Designing a minibinder against a family 35 carbohydrate-binding module

The target is a carbohydrate-binding module family 35 protein from Pleosporaceae: MLFLPTLLLTSTTTTTLASPLPFSNSCTPNNLLQNPSFESNPSDLTPWLSLATGSFSSRTLSRDNPGGHNSATAYIASCNSSADILSTLTLSQSYIEVAGGKTVECYAWVRRGEAGKGRARVEVFLDGGSCGGVVEVGEGQEEWVKVGGKVVVQDVGAGGVGHTVAVTVQGYGAEGDGGWSVAIDDVGVVVGC

The starting minibinder has 63 residues: MKYKIEITAPEEYKNDPEVPRAVLKEMRVAAKAIGETVSEFLKLFLETGEIDHKKVNIKATKL

Predicted starting complex, target first:
Amino acid sequence: MLFLPTLLLTSTTTTTLASPLPFSNSCTPNNLLQNPSFESNPSDLTPWLSLATGSFSSRTLSRDNPGGHNSATAYIASCNSSADILSTLTLSQSYIEVAGGKTVECYAWVRRGEAGKGRARVEVFLDGGSCGGVVEVGEGQEEWVKVGGKVVVQDVGAGGVGHTVAVTVQGYGAEGDGGWSVAIDDVGVVVGC
Amino acid sequence: MKYKIEITAPEEYKNDPEVPRAVLKEMRVAAKAIGETVSEFLKLFLETGEIDHKKVNIKATKL
Repeated sequence: MLFLPTLLLTSTTTTTLASPLPFSNSCTPNNLLQNPSFESNPSDLTPWLSLATGSFSSRTLSRDNPGGHNSATAYIASCNSSADILSTLTLSQSYIEVAGGKTVECYAWVRRGEAGKGRARVEVFLDGGSCGGVVEVGEGQEEWVKVGGKVVVQDVGAGGVGHTVAVTVQGYGAEGDGGWSVAIDDVGVVVGC
Repeated sequence: MKYKIEITAPEEYKNDPEVPRAVLKEMRVAAKAIGETVSEFLKLFLETGEIDHKKVNIKATKL
């Protein structure tokens, strides 16, 4: 087993070091995702899986132009198909370890990716349950907006692969409007304080 | 209706049984997230599906 750095990283000793200080105010939100801002090796989505159906014109990591949400890189999906074609993208990651009954916030930051007047819907899911809120991204959405919310983790269906987060983008083609585009960054599954 | 899902992974992952289980779960989550049954999602994926993953590829085949 070549997980020596993982053993140090999984230093469950930090989680087993339950503070005897009941008044500790030191609480750092713990994002359970790997590569949450797509800043791992250039052009590398690992461990993210991107599943697409329909007719996308582009799906790519875009670095430094204009960059991501508080980071260099964002994942950008663009569609310019005919209006009767629904295109869907699901960007997902598994192996999320969190106990059933815990409350987490699952979220992503999104904005318009490229020019165009088309619209797409973005929603975040944990194990197929919505984390709350749907954001439509389109003309005028030039600023990053957070989509998602708080959910209670269900003690179901982990199946040895942990919990699964998914950021889902859906939109009908908008070729008559110059297409639609969504940039995604700064994804989280966070156990709150 | 039956589908065969073929998962192609690089050598360092080829014998990891959790990889296909995670991929299948993520496909089920994707289907649910877009409001489709798994069968209907696989039909859409067979017709127009694409993935973005440097190391893993997925191919659906109707049986």

Every structure and binding outcome I describe is computed, and none is measured.

1. The first mutant changes the binder's K to Y at position 32 and D to F at position 52. I'd call the pair neutral for predicted binding. Y32 rests against target G128, as the lysine does. F52 keeps the backbone hydrogen bond to target S50 but gives up aspartate's salt bridge to target R59 and hydrogen bond to target Y75. The contacts don't explain why that costs so little. The starting design remains the running best.

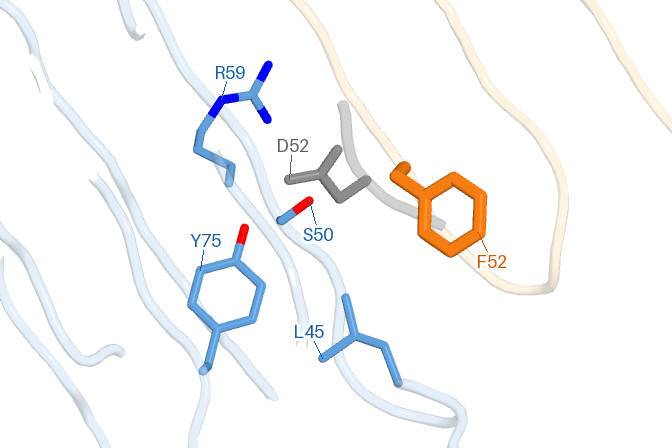
D to F at position 52, with the old side chain gray, the new one orange, and target L45, S50, R59 and Y75 blue. The close-ups each come from a single predicted structure, whose polar contacts are dashed; the description keeps to bonds found in a majority of the models.

2. Next come K to V at position 25 and A to Y at position 33. If I had to sum up the prediction, it'd be much worse. The mutant can't be placed reliably on the target, so I have only the old contacts to go on. Valine cannot replace lysine's salt bridge to target D127, and tyrosine may be too large where alanine meets target F125 and T168. Either could be responsible.

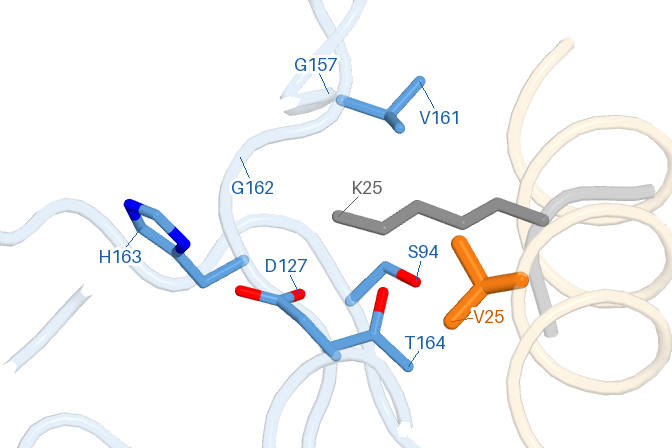
K to V at position 25, overlaid on the earlier pose, near target D127, G162 and T164.

3. The mutant with A to L at position 22 and L to I at position 44 is predicted to lower affinity. Binder I44 preserves the contact with target T53, while binder L22 keeps target Y95 but loses V161. Nearby, binder E18 and E26 also lose contacts, so I suspect the larger residue at 22 disturbs how the first helix sits.

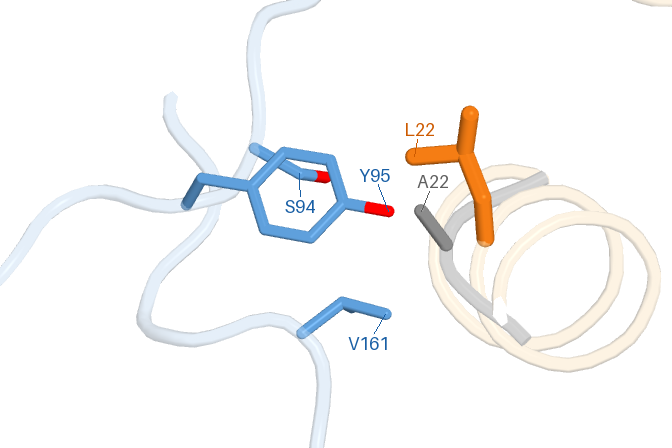
A to L at position 22, beside target S94, Y95 and V161.

4. Given K to R at both positions 25 and 55, the model expects diminished binding. R25 still forms the salt bridge with target D127, but it leans on target V156 instead of V161 and T164, and the hydrogen bond to the target's G162 backbone disappears. Loop position 55 only grazes the target either way. Positive charge alone may not be enough at 25, though I can't separate the substitutions.

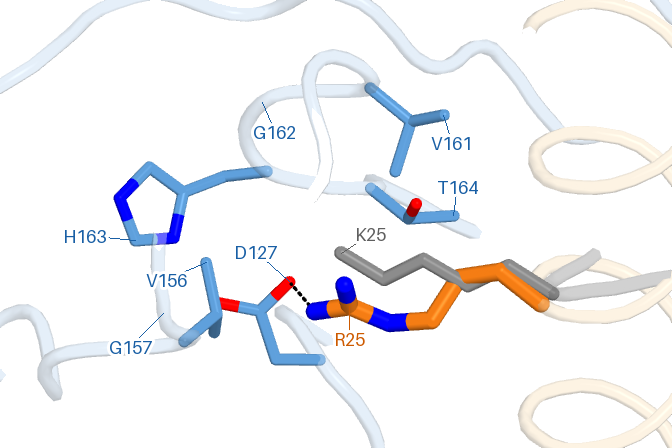
K to R at position 25, among target D127, V156, V161, G162 and T164.

5. Now take E to L at position 18 and R to K at position 21. I'd call this a draw for predicted binding. L18 keeps the hydrogen bond to target Y95, which uses the binder's backbone and so needs no glutamate. It adds packing against target G160 and V161, while binder K25 loses its contact with V161. Position 21 stays at the fringe. The gains and losses may simply cancel, and neither substitution is kept.

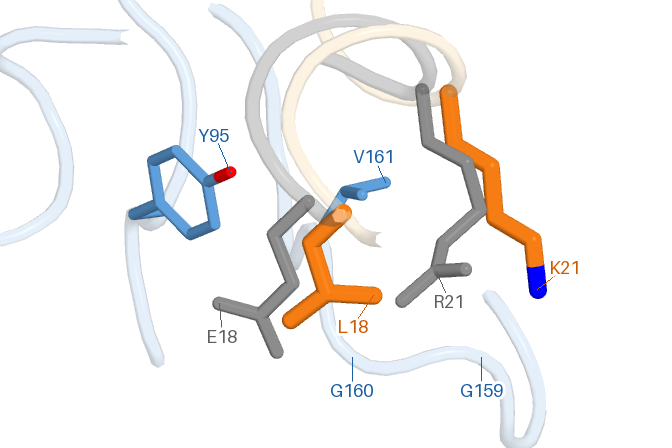
E to L at position 18 and R to K at position 21, near target Y95, G159, G160 and V161.

6. Here we have D to H at position 16 and A to T at position 33. In a word, the prediction is better. Position 16 lies in a loop with no lasting target contact. On the first helix, T33 retains alanine's packing against target F125 and T168 and adds a hydrogen bond to T168. A small hydroxyl-bearing side chain suits a threonine partner, making this the likelier cause, although it isn't tested alone. Both substitutions enter the running best.

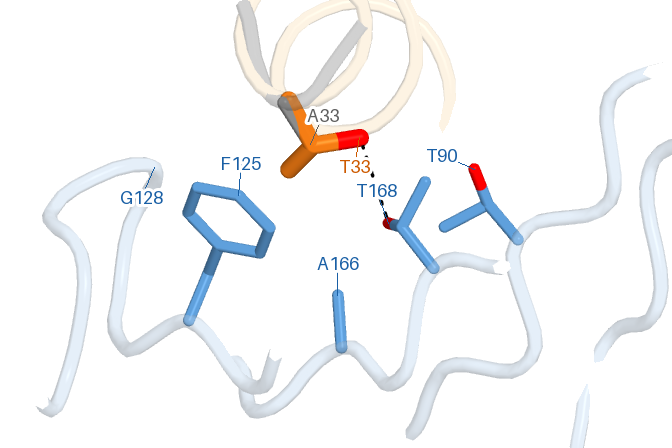
A to T at position 33, facing target F125 and T168.

7. The mutant with E to L at position 18 and K to M at position 55 comes out as affinity-lowering in the model. L18 holds on to target Y95 and adds G160, while M55 reaches target T46 from a previously unengaged loop position. Those added contacts don't explain the decline. Since L18 also appears in a neutral mutant, my tentative suspect is the methionine.

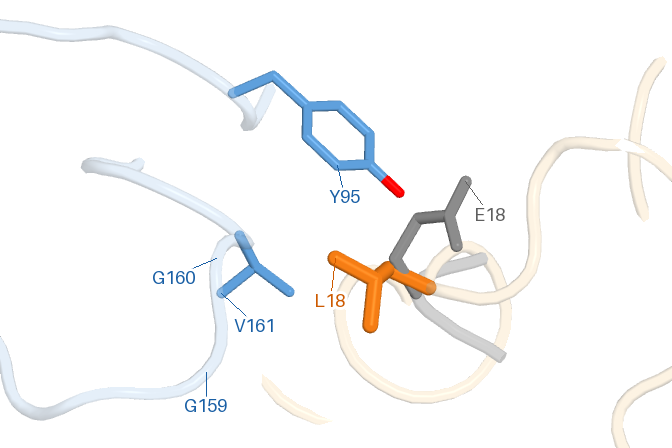
E to L at position 18, beside target Y95, G160 and V161.

8. Given R to H at position 21 and I to L at position 51, the model expects weaker binding. Arginine lies against target V161, which the shorter histidine hardly reaches. On the binder's second strand, the new leucine still meets target L49 and L51, but neighboring binder D52 loses its packing against target S50. Either reach at 21 or side-chain shape at 51 could matter.

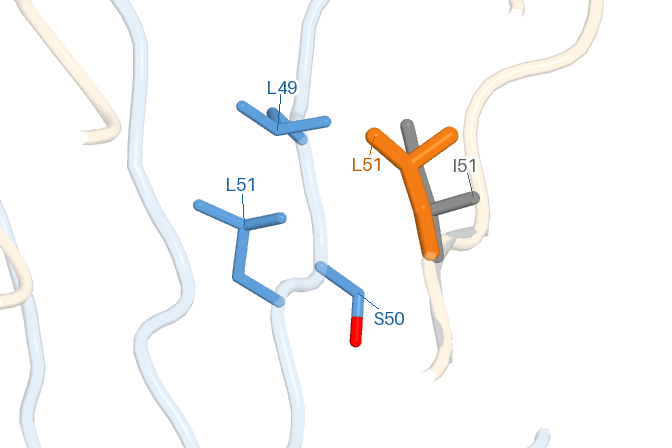
I to L at binder position 51, opposite target L49, S50 and L51.

9. This mutant combines A to I at position 22 with D to F at position 52. I'd call it a loser for predicted binding. F52 again gives up target R59 and Y75. I22 still touches target Y95 and V161, but binder E18 loses its hydrogen bond to Y95, and binder K25 loses contacts with target G157 and T164. With F52 tolerated in the first mutant, bulk at 22 looks the likelier problem.

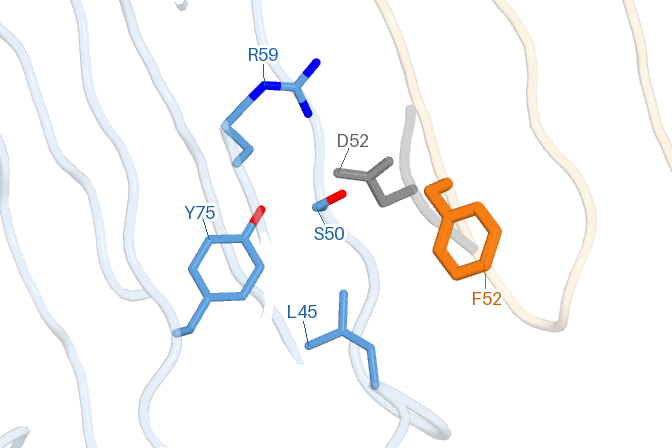
D to F at position 52, near target S50, R59 and Y75.

10. Consider K to L at position 25 with K to R at position 54. My summary of the prediction is far worse. In the running best, K25 pairs with target D127 and hydrogen-bonds to target T164 and the backbones of G157 and G162. Leucine has no amino group for that job and retains only target V161. Binder R54 loses the contact with target D44, and binder E18 and A22 let go of target Y95. I infer that the lost polar network matters most.

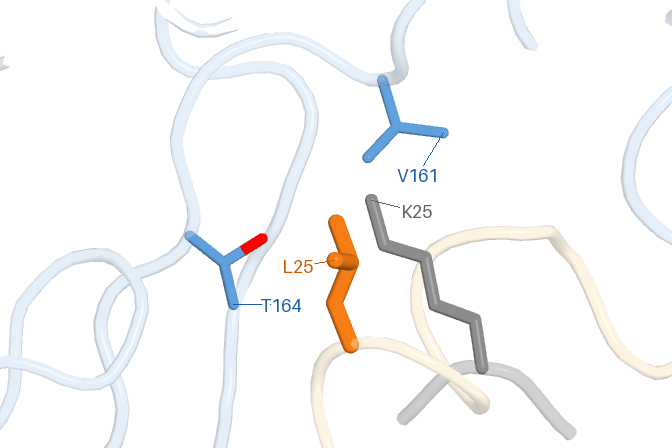
K to L at position 25, with the old binder overlaid on the new pose, beside target V161 and T164.

11. The mutant with K to T at position 25 and E to W at position 50 is predicted to lower affinity sharply. No trustworthy bound arrangement emerges. Threonine is short and uncharged, a poor substitute opposite target D127, and tryptophan cannot make glutamate's salt bridge with target R59. Removing charge pairs from both the helix and the strand is a plausible cause.

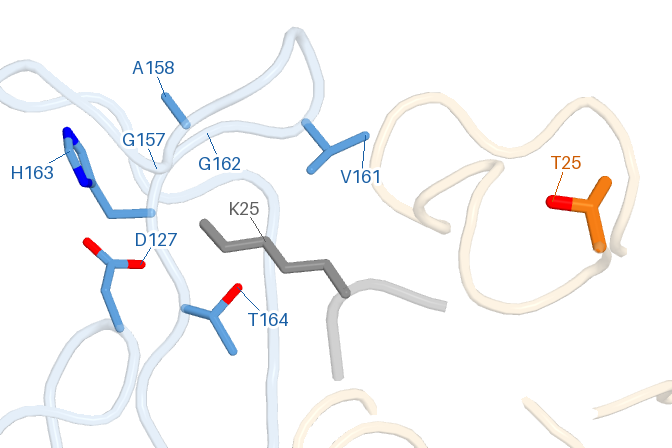
K to T at position 25, overlaid on the earlier pose, near target D127, G157, G162 and T164.

12. Given A to L at position 30 and F to V at position 41, the model expects greatly diminished binding. Alanine sits against target T90, whereas the larger leucine only brushes it. On the second helix, valine loses phenylalanine's contact with target T53. Binder K25 and E26 shed contacts too. There may be too much side chain at 30, too little at 41, or both.

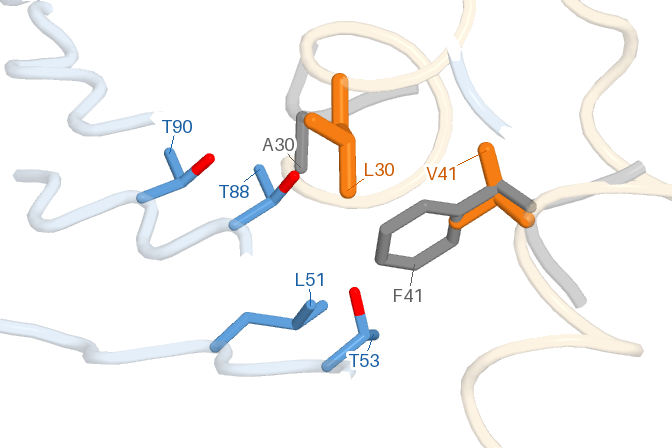
A to L at position 30 and F to V at position 41, near target L51, T53, T88 and T90.

13. Next are R to Y at position 21 and F to E at position 41. I'd call this a heavy loser for predicted binding. The old residues touch target V161 and T53, respectively, but the new complex is too uncertain to read. A charge replacing a hydrophobic ring might upset the interface or the binder's own packing, though the tyrosine could contribute.

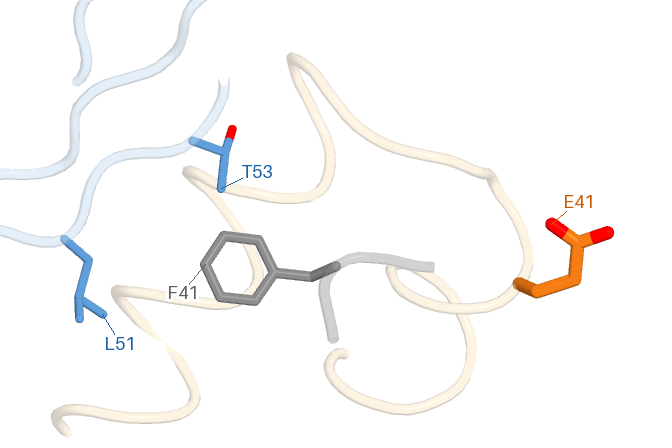
F to E at position 41, overlaid on the earlier pose, beside target L51 and T53.

14. Now we change I to R at position 34 and L to A at position 46. If I had one word for the prediction, it'd be better. Isoleucine touches target T88 and Q170. Arginine lies against target T88 and T53, hydrogen-bonding to T53 and the T88 backbone, so a long donor seems to suit this polar patch. Position 46 makes no persistent target contact, but I can't exclude an indirect effect: binder F45 replaces F41 against target T53, and binder E50 and D52 gain packing against target R59. Both substitutions join the running best.

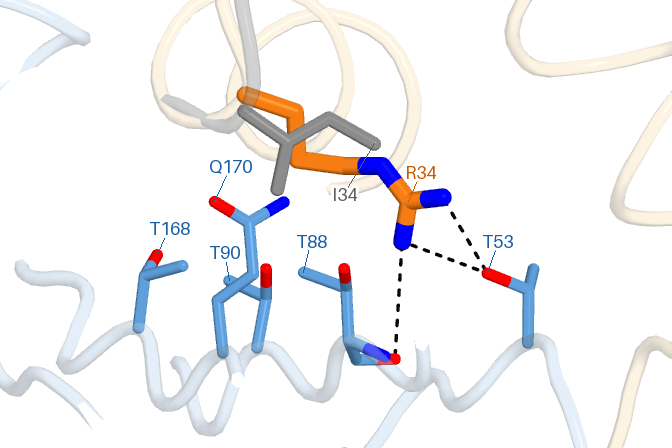
I to R at position 34, among target T53, T88 and Q170.

15. The mutant with F to Y at position 41 and I to T at position 51 is modelled as affinity-lowering. Y41 gains contact with target T53, but T51 only skims target L49 and L51, where isoleucine packs. The binder shifts, and its T33 and R34 lose their hydrogen bonds to target T168 and T53, although others form. A smaller, polar residue probably suits those leucines poorly, but either substitution could drive the shift.

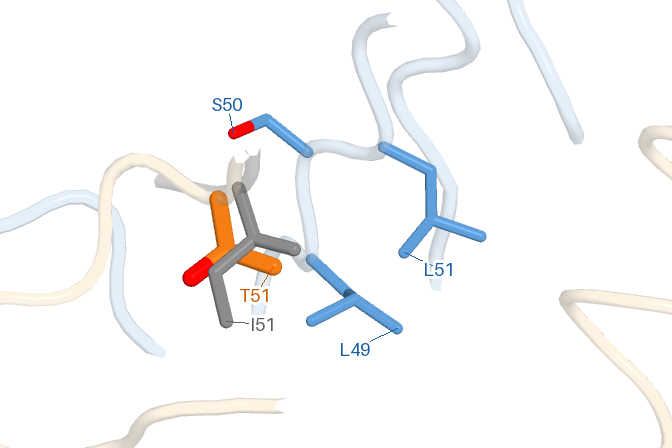
I to T at binder position 51, facing target L49, S50 and L51.

16. Given E to L at position 18 and R to T at position 34, the model expects much weaker binding. L18 keeps target Y95 and adds V161. T34 still touches target T88 but loses arginine's hydrogen bonds and its reach to target T53, and the binder moves. That supports a role for arginine's length, with the caveat that position 18 changes too.

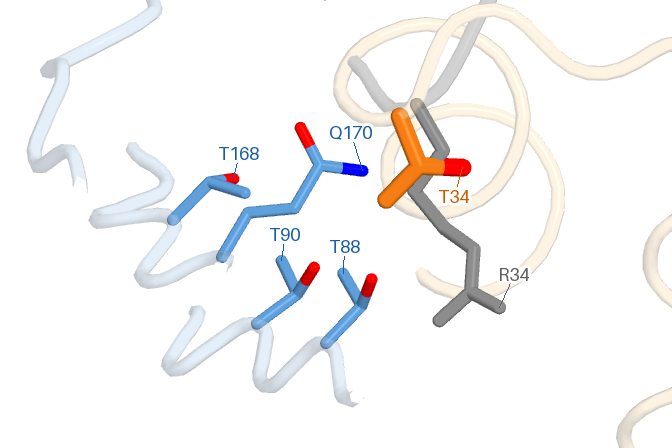
R to T at position 34, with the old binder overlaid on the new pose, near target T88, T90, T168 and Q170.

17. Take I to T at position 51 with K to M at position 55. I'd call the pair a loser for predicted binding. T51 trades packing against target L49 and L51 for a hydrogen bond to the target's S50 backbone. Binder D52 bonds differently to S50, losing the backbone-to-backbone pairing, while binder M55 meets target T46. The new contacts apparently don't repay the lost packing and pairing.

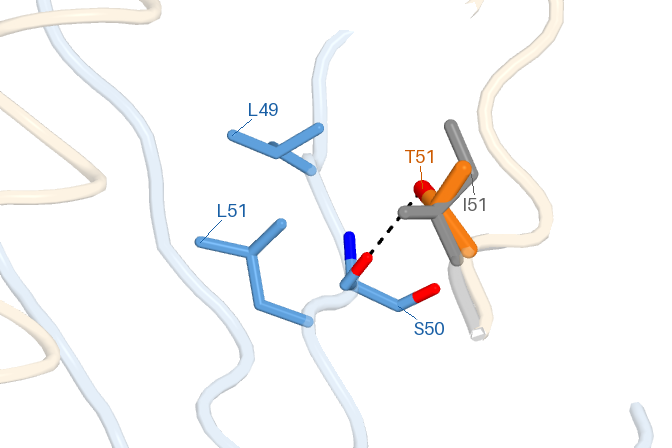
I to T at binder position 51, beside target L49, S50 and L51.

The overall best is mutant 14, predicted to bind far better than the start, with a confidently modelled interface. It carries D to H at position 16, A to T at position 33, I to R at position 34 and L to A at position 46.

Here is its sequence: MKYKIEITAPEEYKNHPEVPRAVLKEMRVAAKTRGETVSEFLKLFAETGEIDHKKVNIKATKL

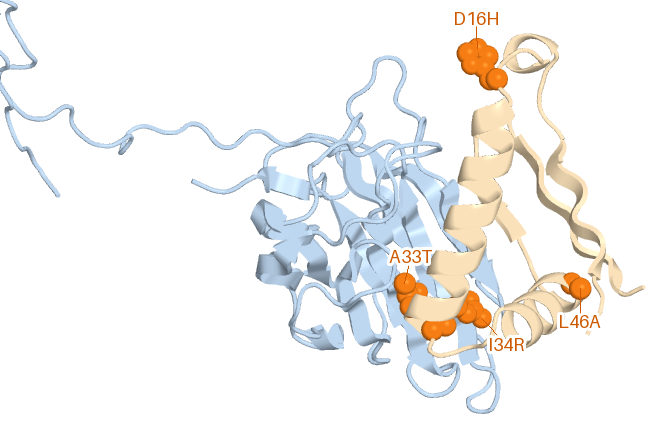
The whole final complex, with the target pale blue, the binder pale orange, and side chains that differ from the start as orange spheres.

So what does this target want? The substitutions all come in pairs, so my answer for each position is an inference. Along the binder's first helix, the predictions favor lysine at 25 for target D127 and the nearby backbone, small residues at 22 and 30, threonine at 33 for target T168, and arginine at 34 for target T53 and T88. Binder E26, never varied, hydrogen-bonds to target S92 and S94.

Elsewhere on the binder, they favor phenylalanine at 41 and isoleucine at 51, the latter against target L49 and L51. Binder E50 and D52 pair with the target's backbone and form salt bridges with its R59, though the aspartate appears replaceable in one setting.

The predictions argue against replacing K25, even with arginine, against bulk at 22, 30 or 33, and against threonine at 34 or 51. Extra hydrophobic contact at binder positions 18 and 55 brings no predicted gain in these mutants.